The surface this binder covers is a largely nonpolar patch, edged with arginines, where a helix lies beside a group of β-strands and the start of the chain. It belongs to the target, a gamma-glutamylcyclotransferase AIG2-like domain-containing protein from Pseudomonadota. Every structure and binding outcome described here is computed, not measured.

Target sequence: MGLFVYGTLLDPDVLARRSGQPAPLRRLRWARLRGWRRVAMRGGRWPTLVRQRGGWVDGALIALPAAAFGRIAAYEGPAYRLTRVVAAADGRDTAALTWIAPAAARRAWKG

Starting binder, a 77-residue minibinder: MEIDLENLTDEDKEELMIELLKEARKNPELTDEALYHVFMVLAFGDDPDESEEEKKAKEEYYKKLKKKVEKKLDKEE

The predicted pose of the binder on its target:
Amino acid sequence: MGLFVYGTLLDPDVLARRSGQPAPLRRLRWARLRGWRRVAMRGGRWPTLVRQRGGWVDGALIALPAAAFGRIAAYEGPAYRLTRVVAAADGRDTAALTWIAPAAARRAWKG
Amino acid sequence: MEIDLENLTDEDKEELMIELLKEARKNPELTDEALYHVFMVLAFGDDPDESEEEKKAKEEYYKKLKKKVEKKLDKEE
């Protein structure tokens, strides 16, 4: 199962440091989430996703061990939740995970 | 461990807990709440339609498994 990244984790240095993996983007697969749209969190700096029929988000799928998910969870903070999604890569749909800040968390965030 | 969320056995969930608890012991920023959330999504997924009975059963499973693995890790040290 892979992690779909669409924000700050697309930076190779950020991903390596936050996942604990030495070169995680060397094996990335470019991917798209259909039915979602990227939006800015309050303050404009941190992205999240909202559901939108006909929308899409370009990003990458990265295979990670379970420990990396724990390490990234510490980085993402309480506003972001790990969420199951379906990502399209290499002409196929596959189950994946991604970090999303829900609408309630966005309204609470004063940043 | 590569994770297939639709096919996790009890043995897979134990291995998942081992990996996560080892990370939590090394990383104080990984809180108990974050550990629980990540484990629950990886082991069971998100199910918006689950009953309160199903939710409670998963919480009990988590507590028992975490305690079992904590004891296992303590013996290895």

The binder's N-terminal loop lies across target Met1, Ala66, Arg84 and Leu97. Its first helix faces the target helix, with binder Glu23 forming a salt bridge to target Arg71, and its second helix meets target Phe69, Arg81 and Leu82. All substitutions are in the binder. Each mutant is built on and compared with the incumbent, the best design so far.

For the Leu20Asn/Gly45Trp mutant, the interface is predicted to bind far worse, and no reliable placement on the target emerges. Binder Leu20, in the first helix, only grazes target Ala66 and Gly70, while loop residue Gly45 sits near target Arg84. Asparagine removes nonpolar surface and tryptophan adds bulk where there was no side chain, so either could be responsible.

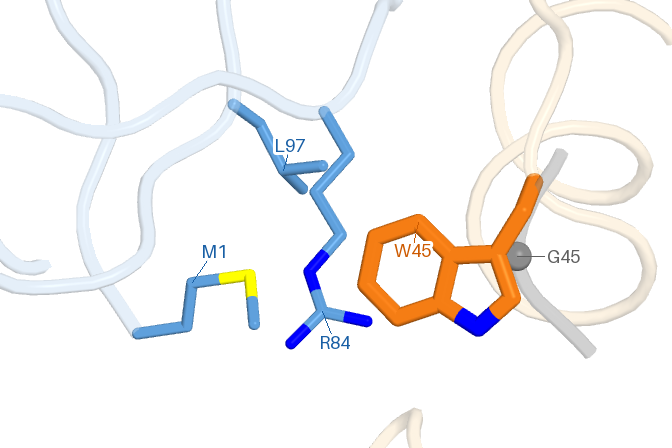
Gly45Trp near target Met1, Arg84 and Leu97, with the old side chain in gray, the new one in orange and target residues in blue. Here and below, any dashes link polar atoms that lie close in one sampled model; some don't hold up in repeat predictions, and the text doesn't count them.

If you make Leu5Ile/Glu29Gly/Val38Phe, predicted binding drops sharply and the binder's position becomes uncertain. In the incumbent, binder Leu5 rests against target Met1, Arg84 and Leu97, Glu29 brushes target Ala74, and Val38 meets target Phe69. A phenyl ring may be too large at position 38, though the reshaped side chain at 5 and the flexible glycine at 29 could also contribute.

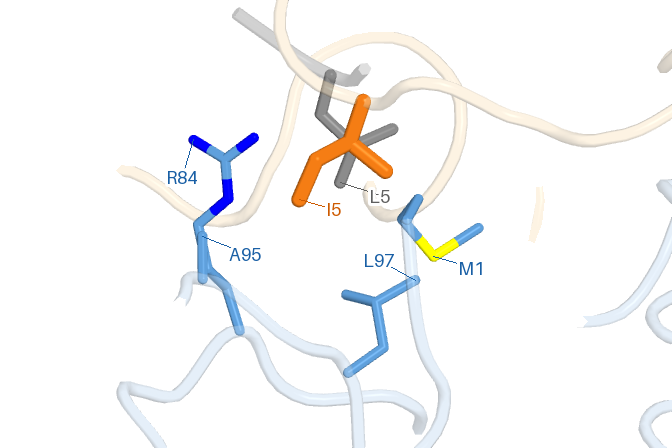
Leu5Ile beside target Met1, Arg84, Ala95 and Leu97.

The Leu20Tyr/Leu42Phe/Asp46Glu mutant looks like a long step backward in the predictions, with no well-defined complex. Binder Leu42, in the second helix, normally sits against target Phe69 and Leu82, and Asp46 skirts target Thr83 and Arg84. All three side chains grow, which suggests crowding without showing where.

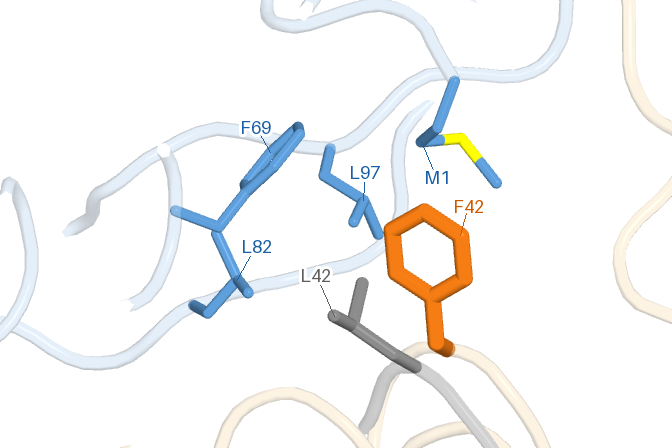
Leu42Phe among target Met1, Phe69, Leu82 and Leu97.

For Leu42Ile, the modelled interface binds better, and this mutant becomes the incumbent. Where leucine touched target Phe69 and Leu82, isoleucine reaches target Met1, Leu82 and Leu97, and its backbone hydrogen-bonds to target Arg84. Binder Val38 also gains target Leu82, although binder Glu19 loses its bond to the backbone of target Ala66. Moving the branch nearer the main chain seems to seat the helix better against the strands, with no change in side-chain size.

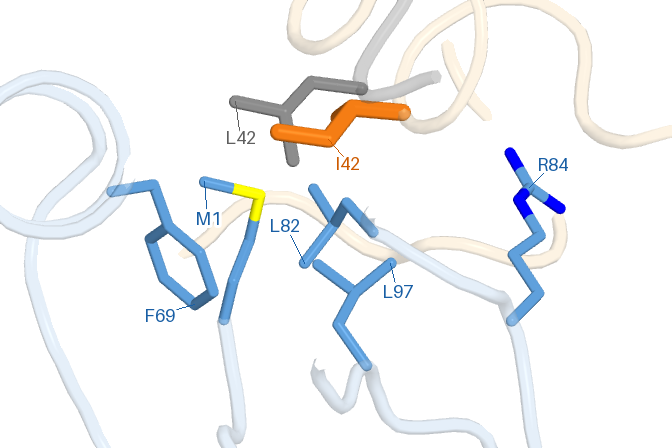
Leu42Ile with target Met1, Phe69, Leu82, Arg84 and Leu97.

Make Glu29Met, and predicted binding stays put, as does the incumbent. Methionine turns a glancing contact with target Ala74 into a real one, while binder Glu2 loses a hydrogen bond to the backbone of target Met1. A lone alanine at the rim probably offers little surface to bury.

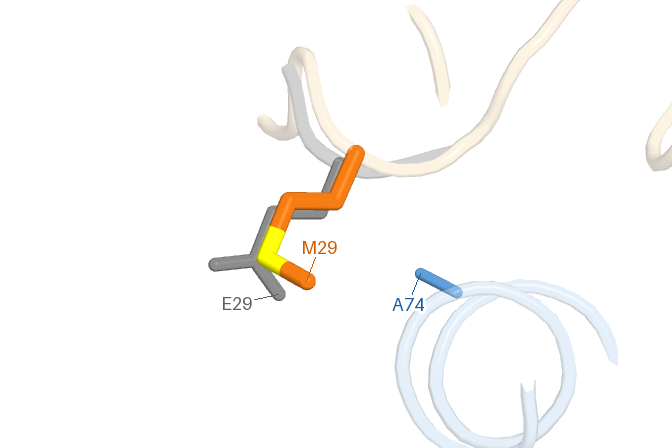
Glu29Met next to target Ala74.

Leu20Phe looks like a severe setback in the modelling, which no longer settles on a binding mode. Here a single substitution is responsible, although binder Leu20 only skims target Ala66 and Gly70. The ring may hold the two helices apart or disturb the binder's own fold. Together with the asparagine and tyrosine mutants, this suggests a space suited to leucine's size and nonpolar character.

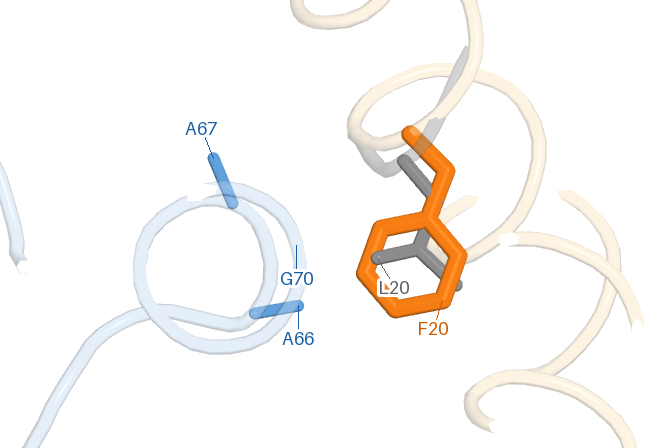
Leu20Phe facing target Ala66, Ala67 and Gly70.

For the Ala43Ser mutant, the interface is expected to bind no differently, and the substitution is not kept. Both side chains, on the second helix, lie just at the edge of target Arg84, and the added hydroxyl finds no target partner. Binder Glu2 again loses its bond to target Met1, at no evident cost.

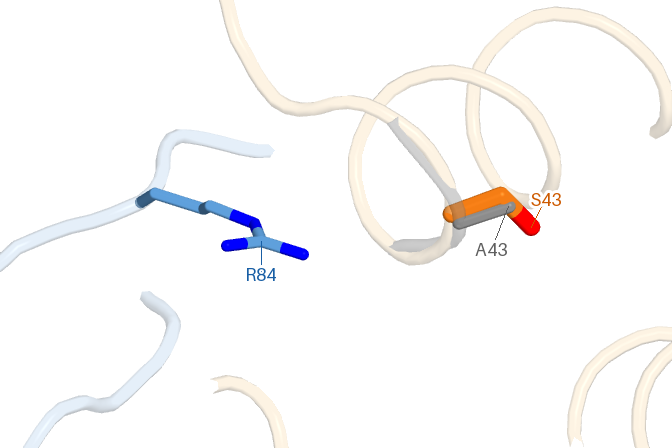
Ala43Ser near target Arg84.

If you make Leu5Gln/His37Gln, predicted binding goes up, and both substitutions enter the incumbent. Binder Leu5 had covered target Met1, Ala95, Ala96 and Leu97, with a backbone bond to Arg84, whereas glutamine only brushes target Met1. Binder Gln37 gives up histidine's hydrogen bond to target Arg81 but still lies against it, keeps the bond to the backbone of target Leu82 and adds packing there.

The N-terminal loop also shifts. Binder Met1 forms a backbone-to-backbone bond with target Ala66, and binder Glu2 touches target Leu64 and pairs with target Arg27. Releasing Leu5 may permit this arrangement, but neither substitution can be credited separately.

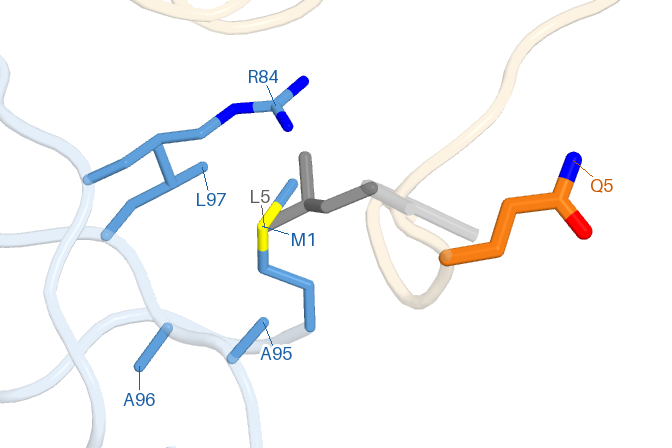
Leu5Gln with target Met1, Arg84, Ala95, Ala96 and Leu97.

The Ile3Leu mutant looks like a step backward for predicted binding. Binder Ile3 bonds backbone to backbone with target Leu64 and nestles against target Ala66 and Phe69. Leucine turns up at target Val86 and Ala95 instead, and the contacts of binder Met1 and Glu2 vanish. Isoleucine's β-branch, which favors an extended backbone, may help hold this segment in register.

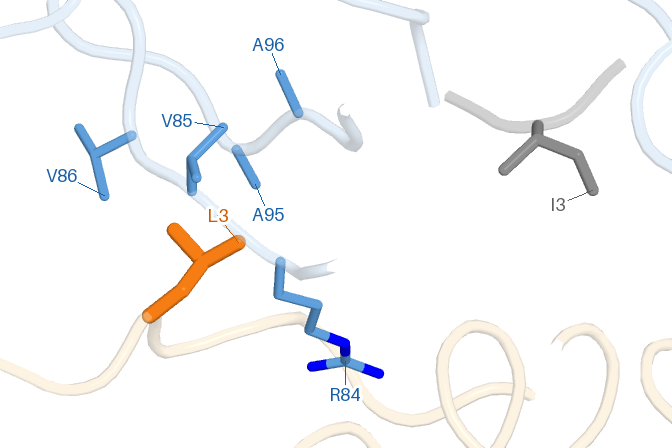
Ile3Leu near target Arg84, Val86 and Ala95, with the old binder laid onto the new pose.

For Met1Tyr/Glu2Trp/Ile3Tyr, the computed interface binds worse. The rings all find partners: binder Tyr1 at target Leu64 and Pro65, Trp2 at target Ala66, and Tyr3 at target Ala66 and Phe69. However, the backbone bonds to target Ala66 and Leu64 give way to a bond with target Met1, and the salt bridge to target Arg27 goes. Binder Glu6 and Glu19 lose hydrogen bonds too. Extra aromatic surface apparently does not repay the displacement.

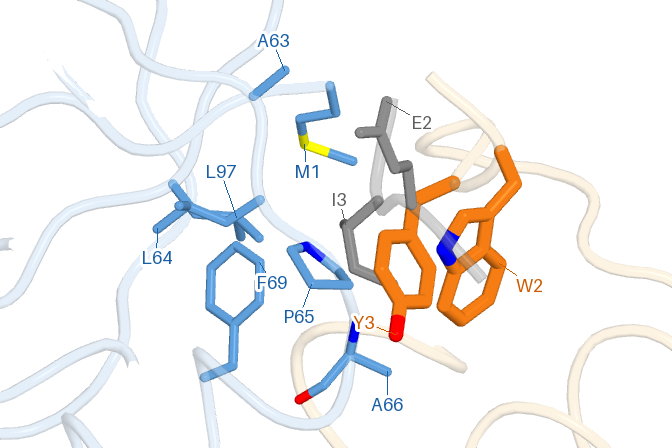
Ile3Tyr and Glu2Trp with target Met1, Leu64, Pro65, Ala66 and Phe69.

With Glu19Ser, predicted binding goes down. Serine, in the binder's first helix, still touches target Ala66 but lacks glutamate's hydrogen bond to the backbone of target Ala67, and binder Glu2 loses its salt bridge. Exposed backbone amides at the start of a helix welcome a carboxylate, and serine is probably too short to substitute.

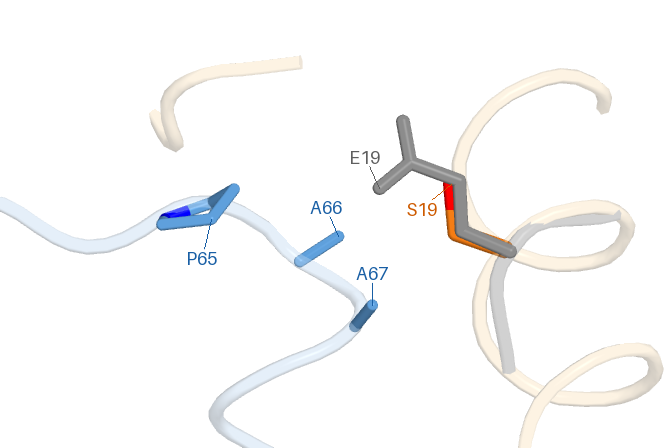
Glu19Ser beside target Pro65, Ala66 and Ala67.

Glu6Gln/Glu19His looks like a major loss in the predictions, which cannot place the binder with confidence. Binder Glu6 had touched target Ala95 and bonded through its backbone to target Arg84, as glutamine could in principle also do. Histidine at 19 may be a poor match for the start of the target helix, though the two effects are not separated.

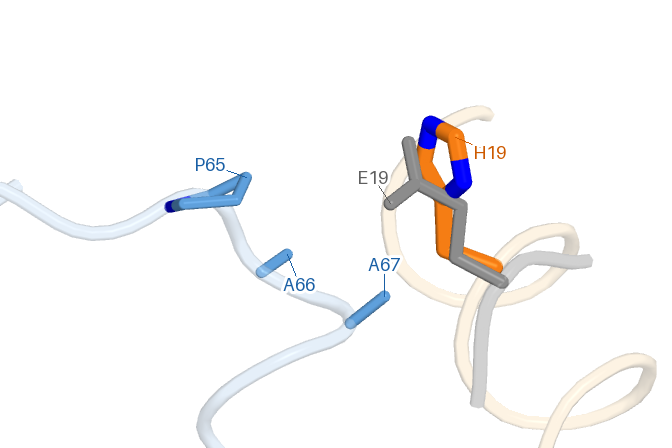
Glu19His beside target Pro65, Ala66 and Ala67.

For Asp4Ile/Glu23Ser/Gln37Leu, the interface is predicted to bind far worse, leaving no credible docked arrangement. Binder Asp4 had a backbone bond to target Met1, and Glu23 lay along target Gly70 and Arg71. Serine cannot form the salt bridge to that arginine, and leucine at 37 has no polar group to offer the backbone of target Leu82. Either loss might be costly.

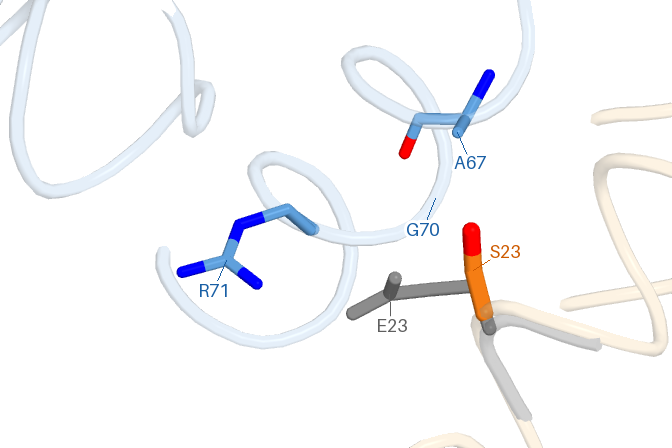
Glu23Ser near target Ala67, Gly70 and Arg71, with the mutant laid onto the earlier design's pose.

If you make Glu6Asp/Glu23Gln/Gly45Tyr, computed binding falls steeply and the complex is again ill defined. Glutamine keeps the length of binder Glu23 but not the charge that attracts target Arg71. The mutant also shortens the side chain by target Ala95 and puts a ring in the loop near target Arg84, so charge is only one candidate.

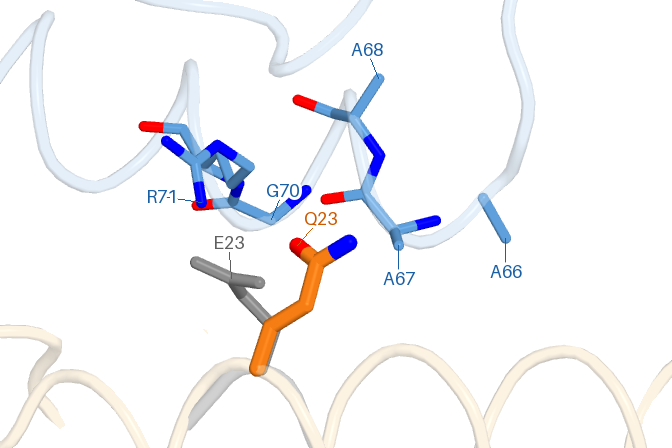
Glu23Gln near target Ala67, Gly70 and Arg71, with the mutant laid onto the earlier design's pose.

Asp4Val/Glu19Tyr/Val41Leu looks much weaker in the modelling, with no dependable orientation on the target. Binder Val41 had fitted against target Leu82 and Thr83, its backbone bonding to Arg84, and a longer leucine could push the helix off this strand. The mutant also removes the acid near target Met1 and the one bonded to target Ala67, so the cause remains open.

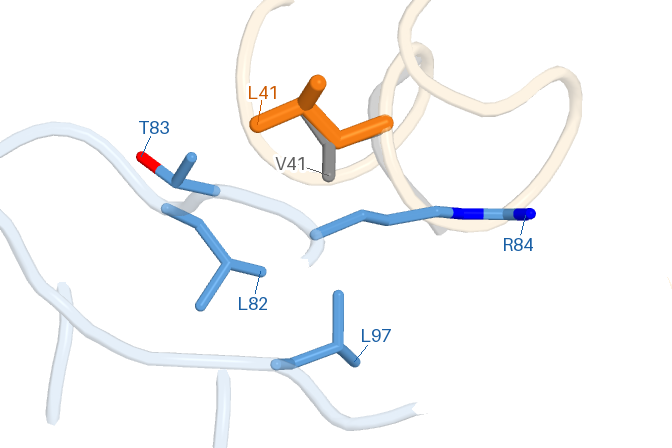
Val41Leu with target Leu82, Thr83, Arg84 and Leu97, the mutant laid onto the earlier design's pose.

For Glu2Leu/Glu6Leu/Met17Phe, the predicted interface binds better, and all three substitutions are carried forward. Binder Leu2 trades the salt bridge with target Arg27 for broader contact across target Ala63, Leu64 and Pro65. Binder Leu6 leaves target Ala95 and its backbone bond to lie against target Met1 and Arg84, while binder Ile42 regains target Leu97. Neither methionine nor phenylalanine at 17 has a steady target contact.

Burying nonpolar surface is a plausible source of the gain, though no one substitution is isolated. Binder Asp4 and Glu19 lose their hydrogen bonds here, so those bonds appear dispensable in this setting.

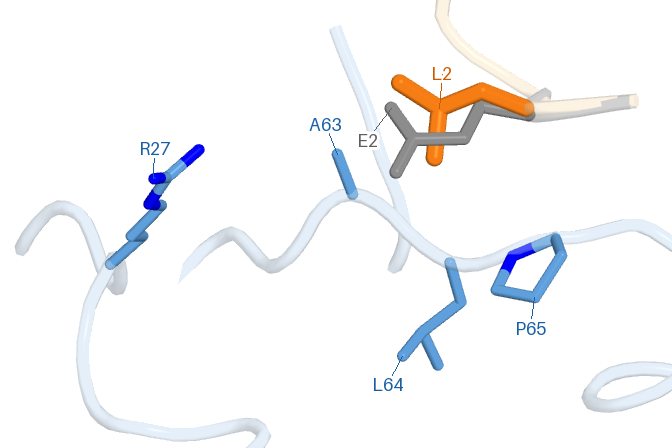
Glu2Leu with target Arg27, Ala63, Leu64 and Pro65.

Make Leu2Glu/Gln37Ser/Phe44Ile, and expected binding declines. Binder Glu2 recovers the salt bridge to target Arg27 but gives up the nonpolar patch. Binder Ser37 scarcely reaches target Arg81 and no longer bonds to target Leu82, while position 44 stays marginal to target Arg84. The restored ion pair evidently does not offset the combined losses.

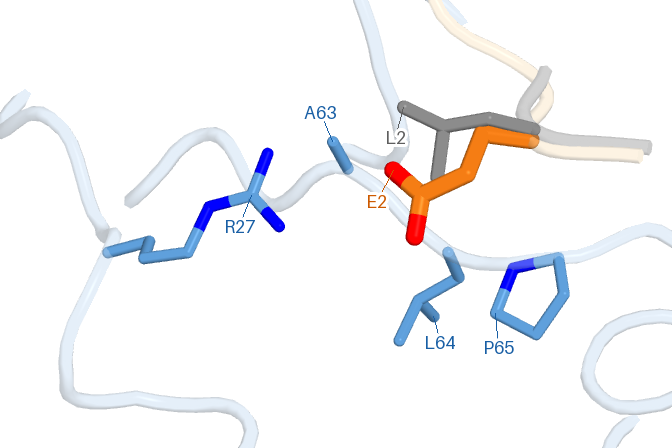
Leu2Glu with target Arg27, Ala63, Leu64 and Pro65.

Leu6Tyr/Glu23Asp/Gln37Ser looks like a large step backward in the predictions, and no trustworthy complex results. Tyrosine may crowd the place binder Leu6 held against target Met1 and Arg84. Aspartate keeps the charge at 23 but may fall short of target Arg71, and serine again shortens the side chain facing target Arg81 and Leu82.

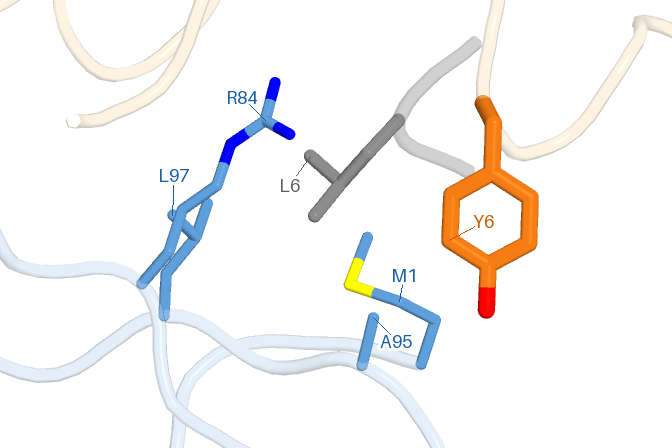
Leu6Tyr near target Met1, Arg84, Ala95 and Leu97, with the mutant laid onto the earlier design's pose.

For Asp4Asn, the modelled interface binds about the same, and the incumbent stands. Either residue only brushes target Met1. Binder Leu6 gains target Ala95 and Val38 gains target Trp99, while Ile42 loses target Leu97. The charge at position 4 seems to matter little.

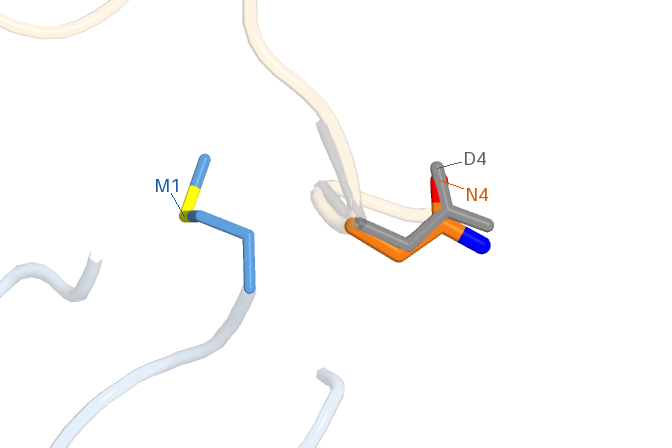
Asp4Asn next to target Met1.

The best design overall therefore carries Glu2Leu/Leu5Gln/Glu6Leu/Met17Phe/His37Gln/Leu42Ile. It is predicted to bind far better than the starting binder, through a confidently modelled interface.

Final sequence: MLIDQLNLTDEDKEELFIELLKEARKNPELTDEALYQVFMVIAFGDDPDESEEEKKAKEEYYKKLKKKVEKKLDKEE

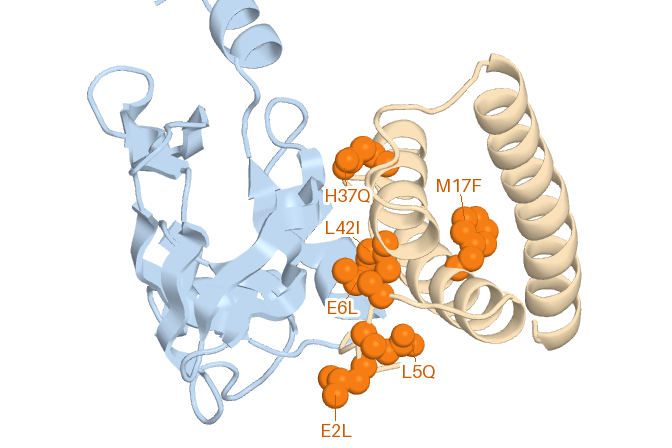
The whole final complex, with the target in pale blue, the binder in pale orange and side chains that differ from the start as orange spheres.

Against this target, the predictions favor aliphatic side chains of closely matched shape, supported by backbone hydrogen bonds. In the binder's N-terminal loop, Met1 and Ile3 pair with the backbone of target Ala66 and Leu64, and isoleucine is preferred to leucine at 3. Leucines at 2 and 6 cover target Ala63 to Pro65 and target Met1 and Arg84, while position 5 can be polar. In the second helix, binder Val38, Val41 and Ile42 gather around target Leu82, with Ile42 also reaching target Phe69 and Leu97.

The favored polar residues have long side chains: binder Glu19 by target Ala66, Glu23 paired with target Arg71, and Gln37 bonded to the backbone of target Leu82. The evidence for the latter two comes from combined substitutions. Binder positions 4, 29 and 43 tolerate the single changes tried.

The predictions argue most clearly against phenylalanine at 20, serine at 19 and leucine at 3. Less directly, they discourage losing the charge or reach of Glu23, shortening Gln37, and placing aromatic rings in the N-terminal loop or at binder positions 38, 42 and 45.